The target was an HNH endonuclease signature motif containing protein from Eubacteriales.

Target sequence: MPQRVERPCRAHLCPNTTSNKNGYCDEHQALAVERRGSAYHRGYDKQWAKFRIRYLREHPLCVDCLDKPLPGEPVQPATEIHHIQKLRDRPDLKYHPDNLMALCHKHHSIRTARGE

Starting nanobody, numbered sequentially along the chain: EVQLVESGGGLVQPGGSLRLSCAASGVTIRPLAMGWFRQAPGKGREFVATHLDYDGTIRTNYADSVKGRFTISRDNAGNSVYLQMNSLRAEDTAVYYCLFIFKPSPDGHLLENYWGQGTQVTVSS

Predicted complex (target, then binder):
Amino acid sequence: MPQRVERPCRAHLCPNTTSNKNGYCDEHQALAVERRGSAYHRGYDKQWAKFRIRYLREHPLCVDCLDKPLPGEPVQPATEIHHIQKLRDRPDLKYHPDNLMALCHKHHSIRTARGE
Amino acid sequence: EVQLVESGGGLVQPGGSLRLSCAASGVTIRPLAMGWFRQAPGKGREFVATHLDYDGTIRTNYADSVKGRFTISRDNAGNSVYLQMNSLRAEDTAVYYCLFIFKPSPDGHLLENYWGQGTQVTVSS
Repeated sequence: MPQRVERPCRAHLCPNTTSNKNGYCDEHQALAVERRGSAYHRGYDKQWAKFRIRYLREHPLCVDCLDKPLPGEPVQPATEIHHIQKLRDRPDLKYHPDNLMALCHKHHSIRTARGE
Repeated sequence: EVQLVESGGGLVQPGGSLRLSCAASGVTIRPLAMGWFRQAPGKGREFVATHLDYDGTIRTNYADSVKGRFTISRDNAGNSVYLQMNSLRAEDTAVYYCLFIFKPSPDGHLLENYWGQGTQVTVSS
């Protein structure tokens, strides 16, 4: 009979293992919920909001408009930060510059729609 | 190291004109794009204009508030970008910043942005 393999809990510095699908141990199931739907209500979201303002100020133009423009497309200001590796899969890369792209709404939606 | 110096700001009456210049030094590769941004007191930095040379095709864009009044251009022989500002209004009062964007690795996704120090434009009666 197949059994689900235990793996380290995804919570920061947690010593537990888990076979739960979301990768969080039973003690940290509330954190999993918090991460999915309510992270913007916590200091975690507050830190991201400050970073986002600074990042977009420093990178104000859509990278895809600059480097992969659609036919006839003008260069647009960036309004979104895209994670190259998804935040859900690699939360450790949330702030890494090599994992970030400043995008306009249009190009961000295009990448999201194709599963990026 | 790349350094940018803006010039051409000043005090001007409504309806007047100014020409901003931004000169780059320490440049070792051709910039991918250049642009102008502005920041009024108590506001965030606002997009004004961009100039992109993509595969020999020039693309320009302007904020709606400046279309038809402002023109971005560049020096073919040098690393300078300009902003011709006509029909100036009080709401154009801001510090104007130039931006140069470089792509140092053709295979990478990382771009390098360099900002100028800013030049004050004041439109007042």

All structures and effects described here are computational predictions, with no experiment behind them.

Arg59Trp, in the nanobody's CDR2, was predicted to diminish binding. The arginine had rested against target Pro69 and hydrogen-bonded to the backbone of Leu70 and Glu73 in the same loop. Tryptophan kept the proline contact but made neither bond, which suggested that this loop was better served by a flexible donor of several hydrogen bonds than by a rigid ring. The starting design remained the parent.

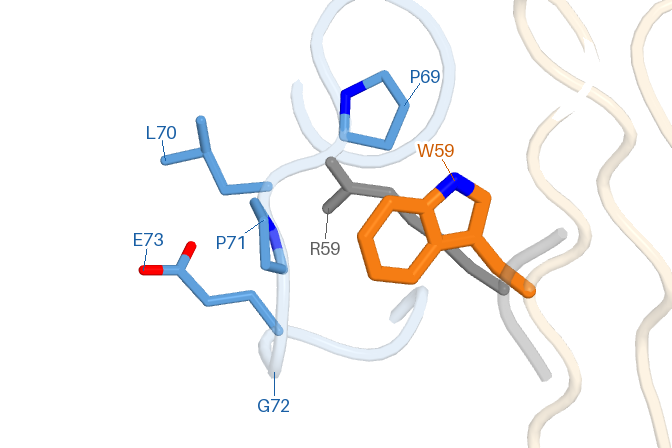
Arg59Trp beside target residues Pro69 to Glu73, with the old side chain gray, the new one orange and the target's residues blue. Only one of the repeated predictions is pictured each time, with dashes for its possible hydrogen bonds; the description keeps to bonds found in a majority of the models.

With Leu52Val, also in CDR2, computed binding went up. The shorter side chain still reached target Leu66 and Val75, so the benefit may have come from adjustments around it. Binder Arg59 traded its backbone hydrogen bond at target Leu70 for one at Cys65, and binder Asn113 met target His59, although two other contacts, with target Pro74 and Val75, were lost. This mutant became the parent.

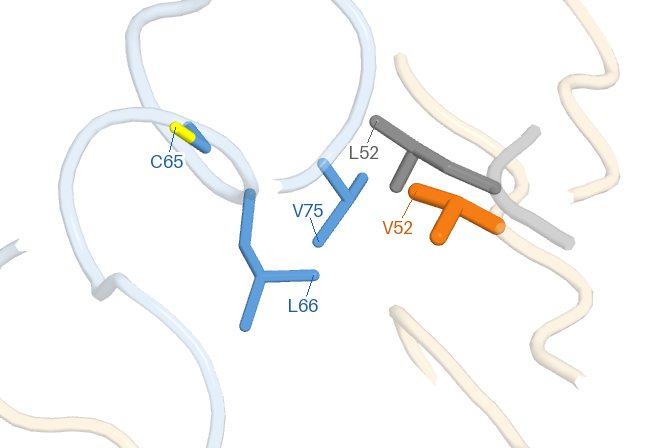
Leu52Val with target Cys65, Leu66 and Val75.

Val52Trp/Arg59Trp made the modelled interface deteriorate sharply. Trp52 added a contact with target Pro74, but Trp59 only grazed the loop and gave up the backbone bonds to target Cys65 and Glu73. Binder Leu32 and Leu111 also came off target Leu66. Two large rings may have been too much for CDR2 to seat properly.

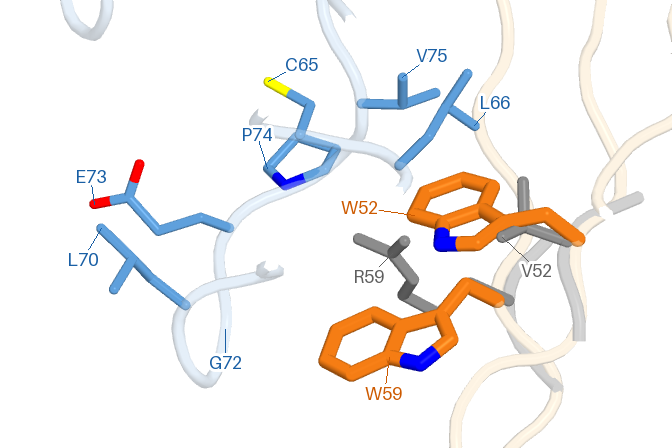
Val52Trp/Arg59Trp among target residues including Cys65, Leu66, Glu73, Pro74 and Val75.

Tyr54Met/Leu111Asn, spanning CDR2 and CDR3, was predicted to be highly damaging. Methionine preserved the tyrosine's contact with target Pro69, but not its packing or backbone hydrogen bond at Asp67. Leu111 had covered target Val63 and Leu66, a nonpolar helix surface that the polar asparagine hardly engaged. Either loss could have driven the result.

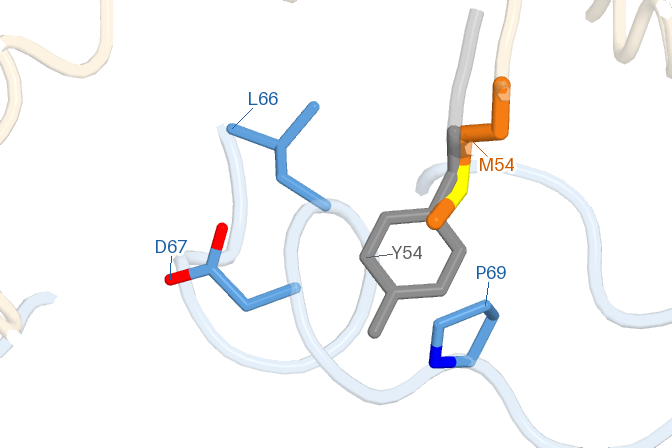
Tyr54Met near target Leu66, Asp67 and Pro69, with the old binder laid onto the new pose.

Computed binding went down steeply with Lys103Ile in CDR3. The lysine had lain against target Asp67 and formed a salt bridge with it, which an uncharged isoleucine cannot do. The mutant could not be placed reliably on the target, so the missing charge pair was a likely cause inferred from the parent alone.

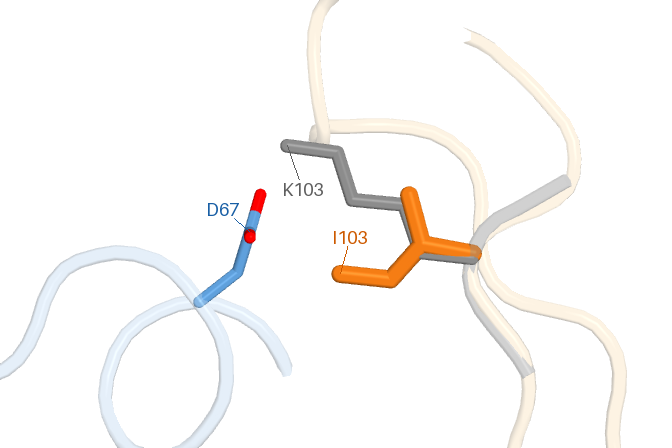
Lys103Ile and target Asp67, with the mutant laid onto the parent's pose.

Val52Asp/Arg59Glu was predicted to diminish binding greatly, and no dependable binding geometry emerged. In the parent's arrangement, Asp52 would have pressed a charge against hydrophobic target Leu66 and Val75. Glu59 could not have donated the arginine's hydrogen bonds, and would have brought a negative charge near target Glu73. Both were plausible liabilities, but their effects were not separated.

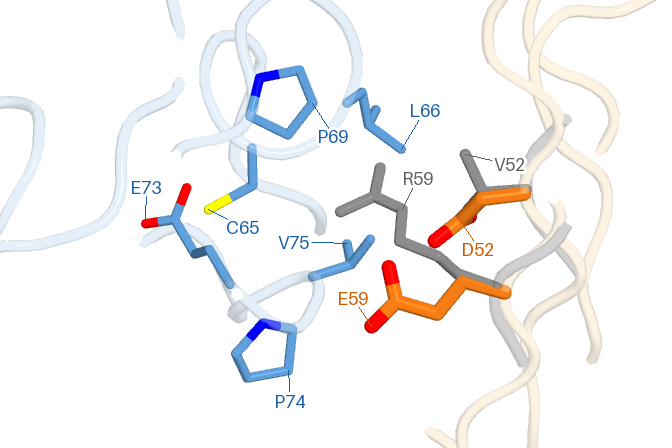
Val52Asp/Arg59Glu laid onto the parent's pose, near target Cys65, Leu66, Pro69, Glu73 and Val75.

Leu99Pro, at the base of CDR3, was predicted to be severely damaging. The leucine had sat against target Pro60, whereas the mutant had no well-defined position on the target. Proline removes a backbone NH and restricts the chain, so it may have distorted the start of the loop as well as shortening the side chain.

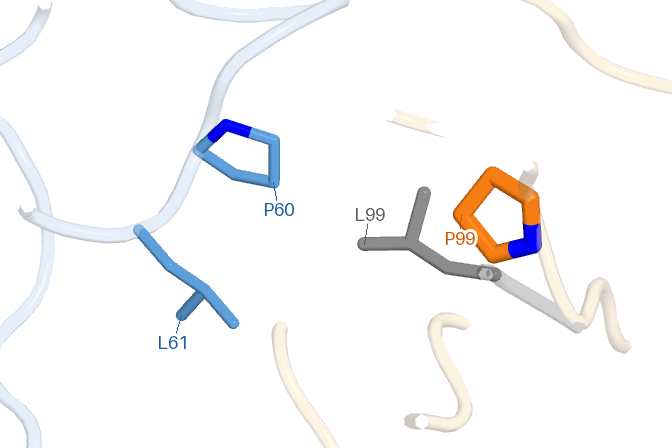
Leu99Pro laid onto the parent's pose, beside target Pro60 and Leu61.

Leu99Ile also sent computed binding far down. Isoleucine still touched target Pro60, and the contacts did not explain the drop. Together with the proline mutant, it suggested that this position was sensitive to exact shape, even between isomers.

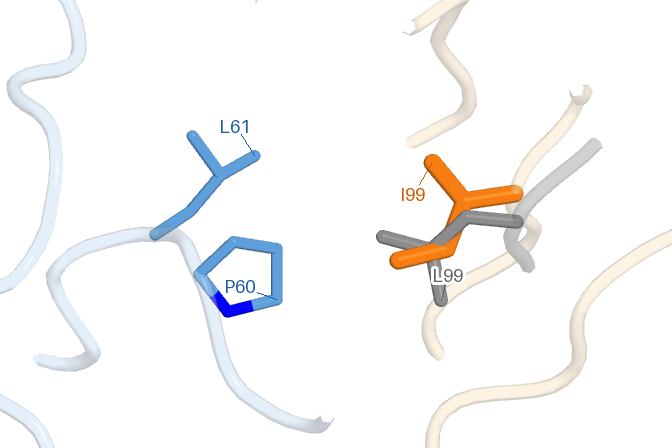
Leu99Ile with target Pro60 and Leu61.

The modelled interface deteriorated with Tyr54Glu/Leu110Glu. Glu54 lost the tyrosine's hold on target Asp67 and Pro69, while Glu110 in CDR3 found no stable partner where leucine had met target Asp98. The nanobody shifted, and other CDR3 residues lost packing on target Val63, Leu66 and Asp67. Each glutamate replaced a residue that had faced an aspartate, so charge repulsion was a reasonable suspect.

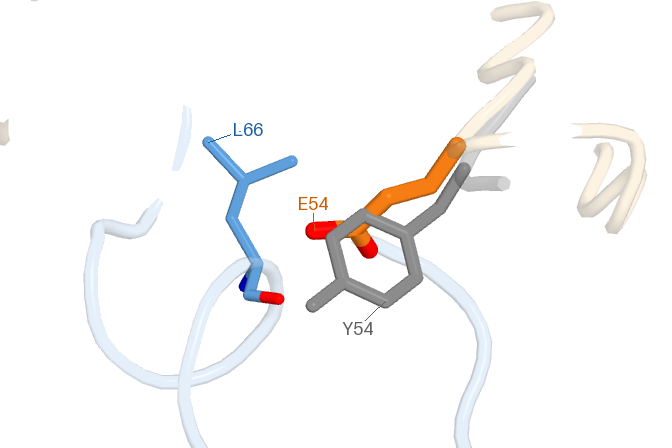
Tyr54Glu and target Leu66, with the old binder laid onto the new pose.

Tyr54Pro on its own was predicted to be damaging. Proline merely brushed target Leu66, replacing neither the ring's packing on target Asp67 and Pro69 nor the hydrogen bond to the Asp67 backbone. With no new contacts elsewhere, those losses probably accounted for the decline.

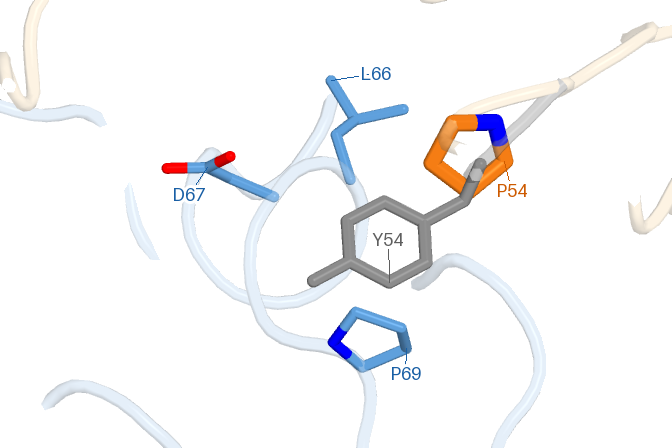
Tyr54Pro with target Leu66, Asp67 and Pro69.

For Tyr54Trp/Arg59Ile, computed binding went down by a wide margin. Tryptophan retained the backbone bond to target Asp67, and both new residues touched target Pro69, but isoleucine could not bond to the backbone of Cys65 and Glu73. Binder Val52 also lost target Leu66 and Val75. New contacts from binder Asn61 and His109 apparently did not make up for the disturbance in CDR2.

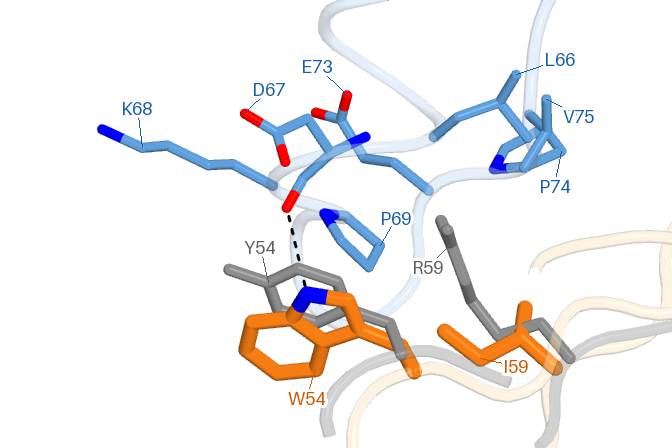
Tyr54Trp/Arg59Ile among target residues including Leu66, Asp67, Pro69, Glu73 and Val75.

Asn113His, near the end of CDR3, was predicted to boost binding. The asparagine had hydrogen-bonded to the backbone of target Glu58 and touched His59, and histidine kept only the His59 contact. Its ring may have fitted there well enough to outweigh the lost bond, though the contacts alone did not establish that. The new parent carried Leu52Val/Asn113His.

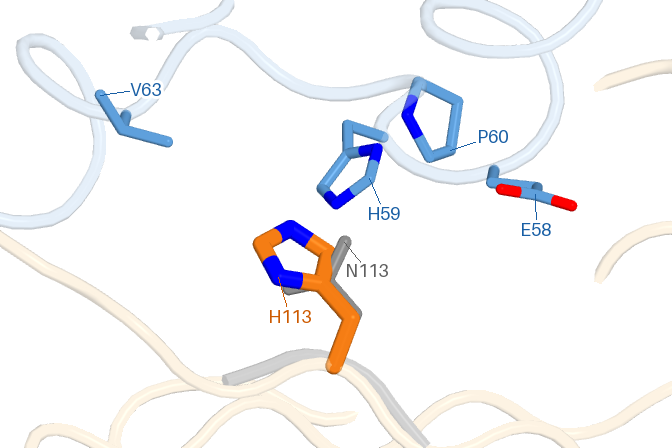
Asn113His with target Glu58, His59, Pro60 and Val63.

With Ala33Leu in CDR1, the modelled interface deteriorated badly. Alanine had only skimmed target Leu66, and leucine packed against both Leu61 and Leu66. However, binder Thr50, Tyr54 and Leu99 lost their packing on target Leu61, Asp67 and Pro60, respectively. The larger side chain seemed to act as a wedge, gaining contacts at its neighbours' expense.

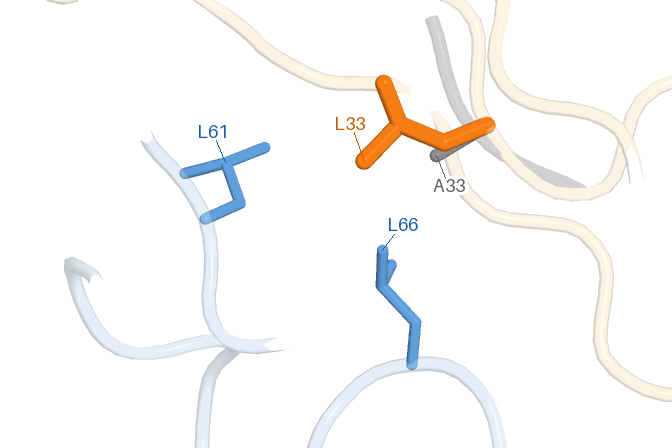
Ala33Leu with target Leu61 and Leu66.

His109Asn in CDR3 was predicted to be tolerated, leaving binding about level. The side chain exchanged a contact with target Ile84 for one with Met101, apparently an even trade. The parent kept its histidine.

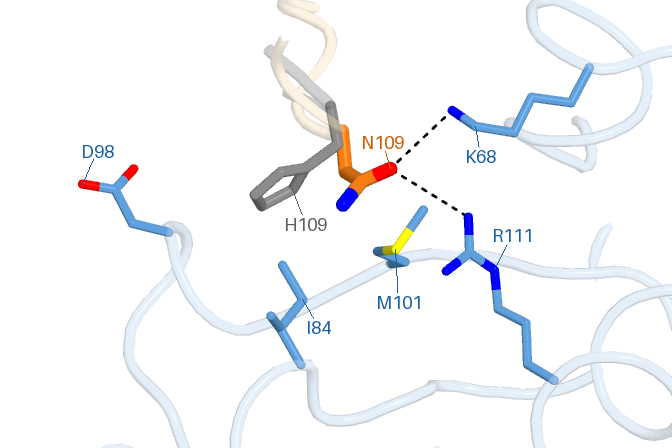
His109Asn among target residues including Ile84, Asp98 and Met101.

Leu32Glu in CDR1 drove computed binding sharply down. Leucine had lain across target Leu66 and Asp67, whereas glutamate put a negative charge next to that aspartate. Binder Tyr54 and Lys103 both lost packing on Asp67, and the tyrosine's backbone bond to it went too, consistent with repulsion unsettling the whole cluster.

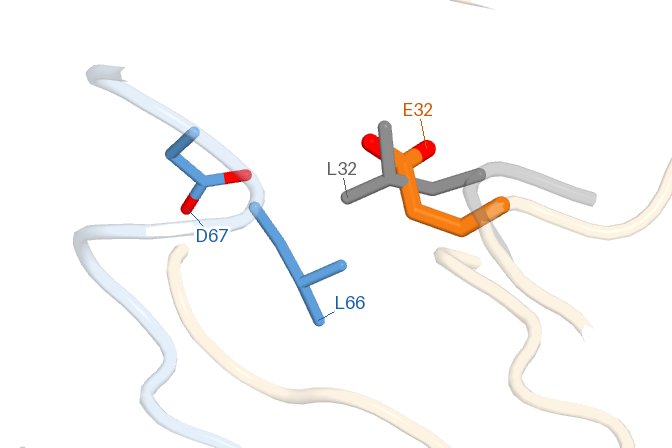
Leu32Glu with target Leu66 and Asp67.

Leu110Ile left computed binding essentially unchanged. Either isomer rested against target Asp98, so branching seemed to matter much less here than at binder position 99. The substitution was not carried forward.

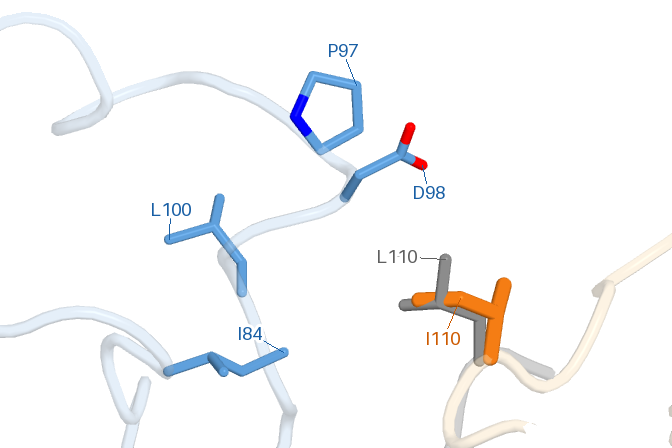
Leu110Ile with target Ile84, Pro97, Asp98 and Leu100.

Leu32Ile/Ile101Met, in CDR1 and CDR3, was predicted to be very damaging. Both original residues had packed against target Leu66. Ile32 made no lasting contact and Met101 turned to target Leu61, while binder Tyr54 rearranged and Lys103 lost its packing on target Asp67. Staying hydrophobic was apparently not enough around Leu66, although neither substitution could be blamed individually.

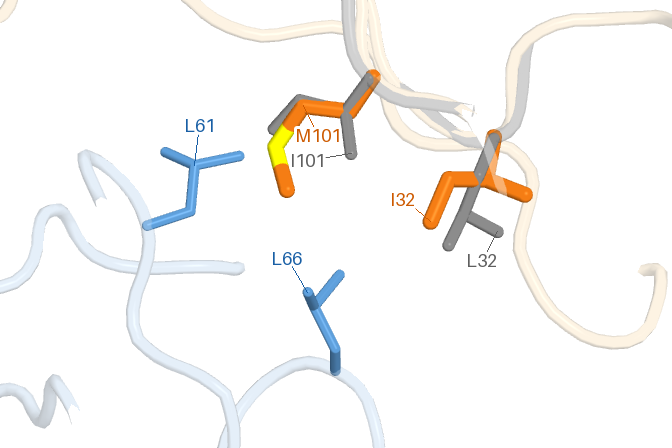
Leu32Ile/Ile101Met near target Leu61 and Leu66, with the old binder laid onto the new pose.

With Tyr54Pro/Leu111Phe, the modelled interface improved. Leu111 had touched target Val63 and Leu66, and the broader phenylalanine ring kept Val63 while exchanging Leu66 for Asp67 and Met101. Pro54 again made little contact, but binder Arg59 gained a backbone bond to target Leu66 and binder Asn61 packed against target Val75. Since Tyr54Pro alone had been unfavourable, Phe111 was the likelier source of the gain, although it was never tried alone and that earlier mutant lacked His113. Both substitutions were kept.

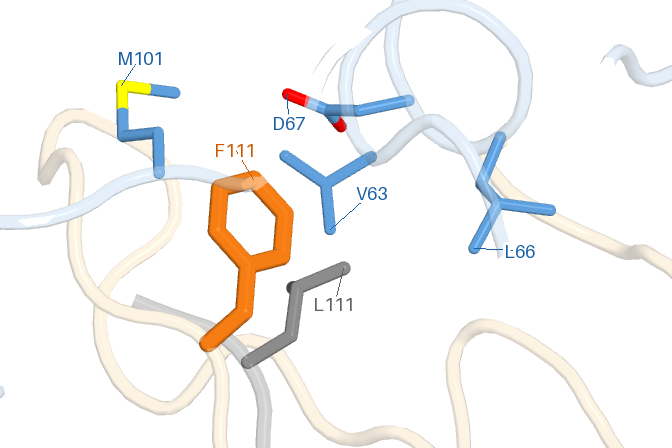
Leu111Phe with target Val63, Leu66, Asp67 and Met101.

The best design overall was Leu52Val/Tyr54Pro/Leu111Phe/Asn113His, with a confidently modelled interface and predicted binding far above that of the starting nanobody.

Final sequence: EVQLVESGGGLVQPGGSLRLSCAASGVTIRPLAMGWFRQAPGKGREFVATHVDPDGTIRTNYADSVKGRFTISRDNAGNSVYLQMNSLRAEDTAVYYCLFIFKPSPDGHLFEHYWGQGTQVTVSS

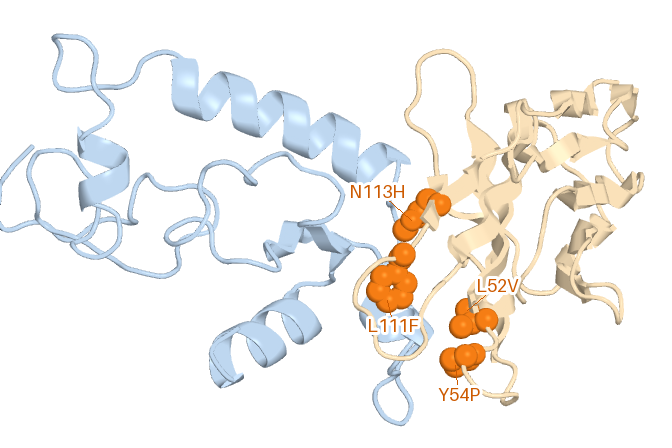
The whole final complex, with the target pale blue, the binder pale orange and the side chains of Leu52Val/Tyr54Pro/Leu111Phe/Asn113His as orange spheres.

Taken together, the predictions favoured a closely fitted nonpolar surface over target Pro60, Leu61, Val63 and Leu66. Binder Leu32, Ala33, Val52 and Ile101 surrounded Leu66, while binder Phe37, Thr50, Leu99 and Trp115 covered Pro60 and Leu61. Shape mattered along with hydrophobicity: the preferred binder had small residues at 33 and 52, leucine at 32 and 99, and rings at 111 and 113. Among polar contacts, the predictions favoured keeping binder Lys103 paired with target Asp67, and binder Arg59 donating hydrogen bonds to the target backbone.

Binder positions 109 and 110 each accepted a modest substitution, and giving up Tyr54 was favourable only alongside Phe111. The predictions argued against extra bulk at 33, reshaping Leu99, replacing Arg59 or Lys103 with hydrophobic residues, and putting acidic side chains against the target's nonpolar patch or near Asp67.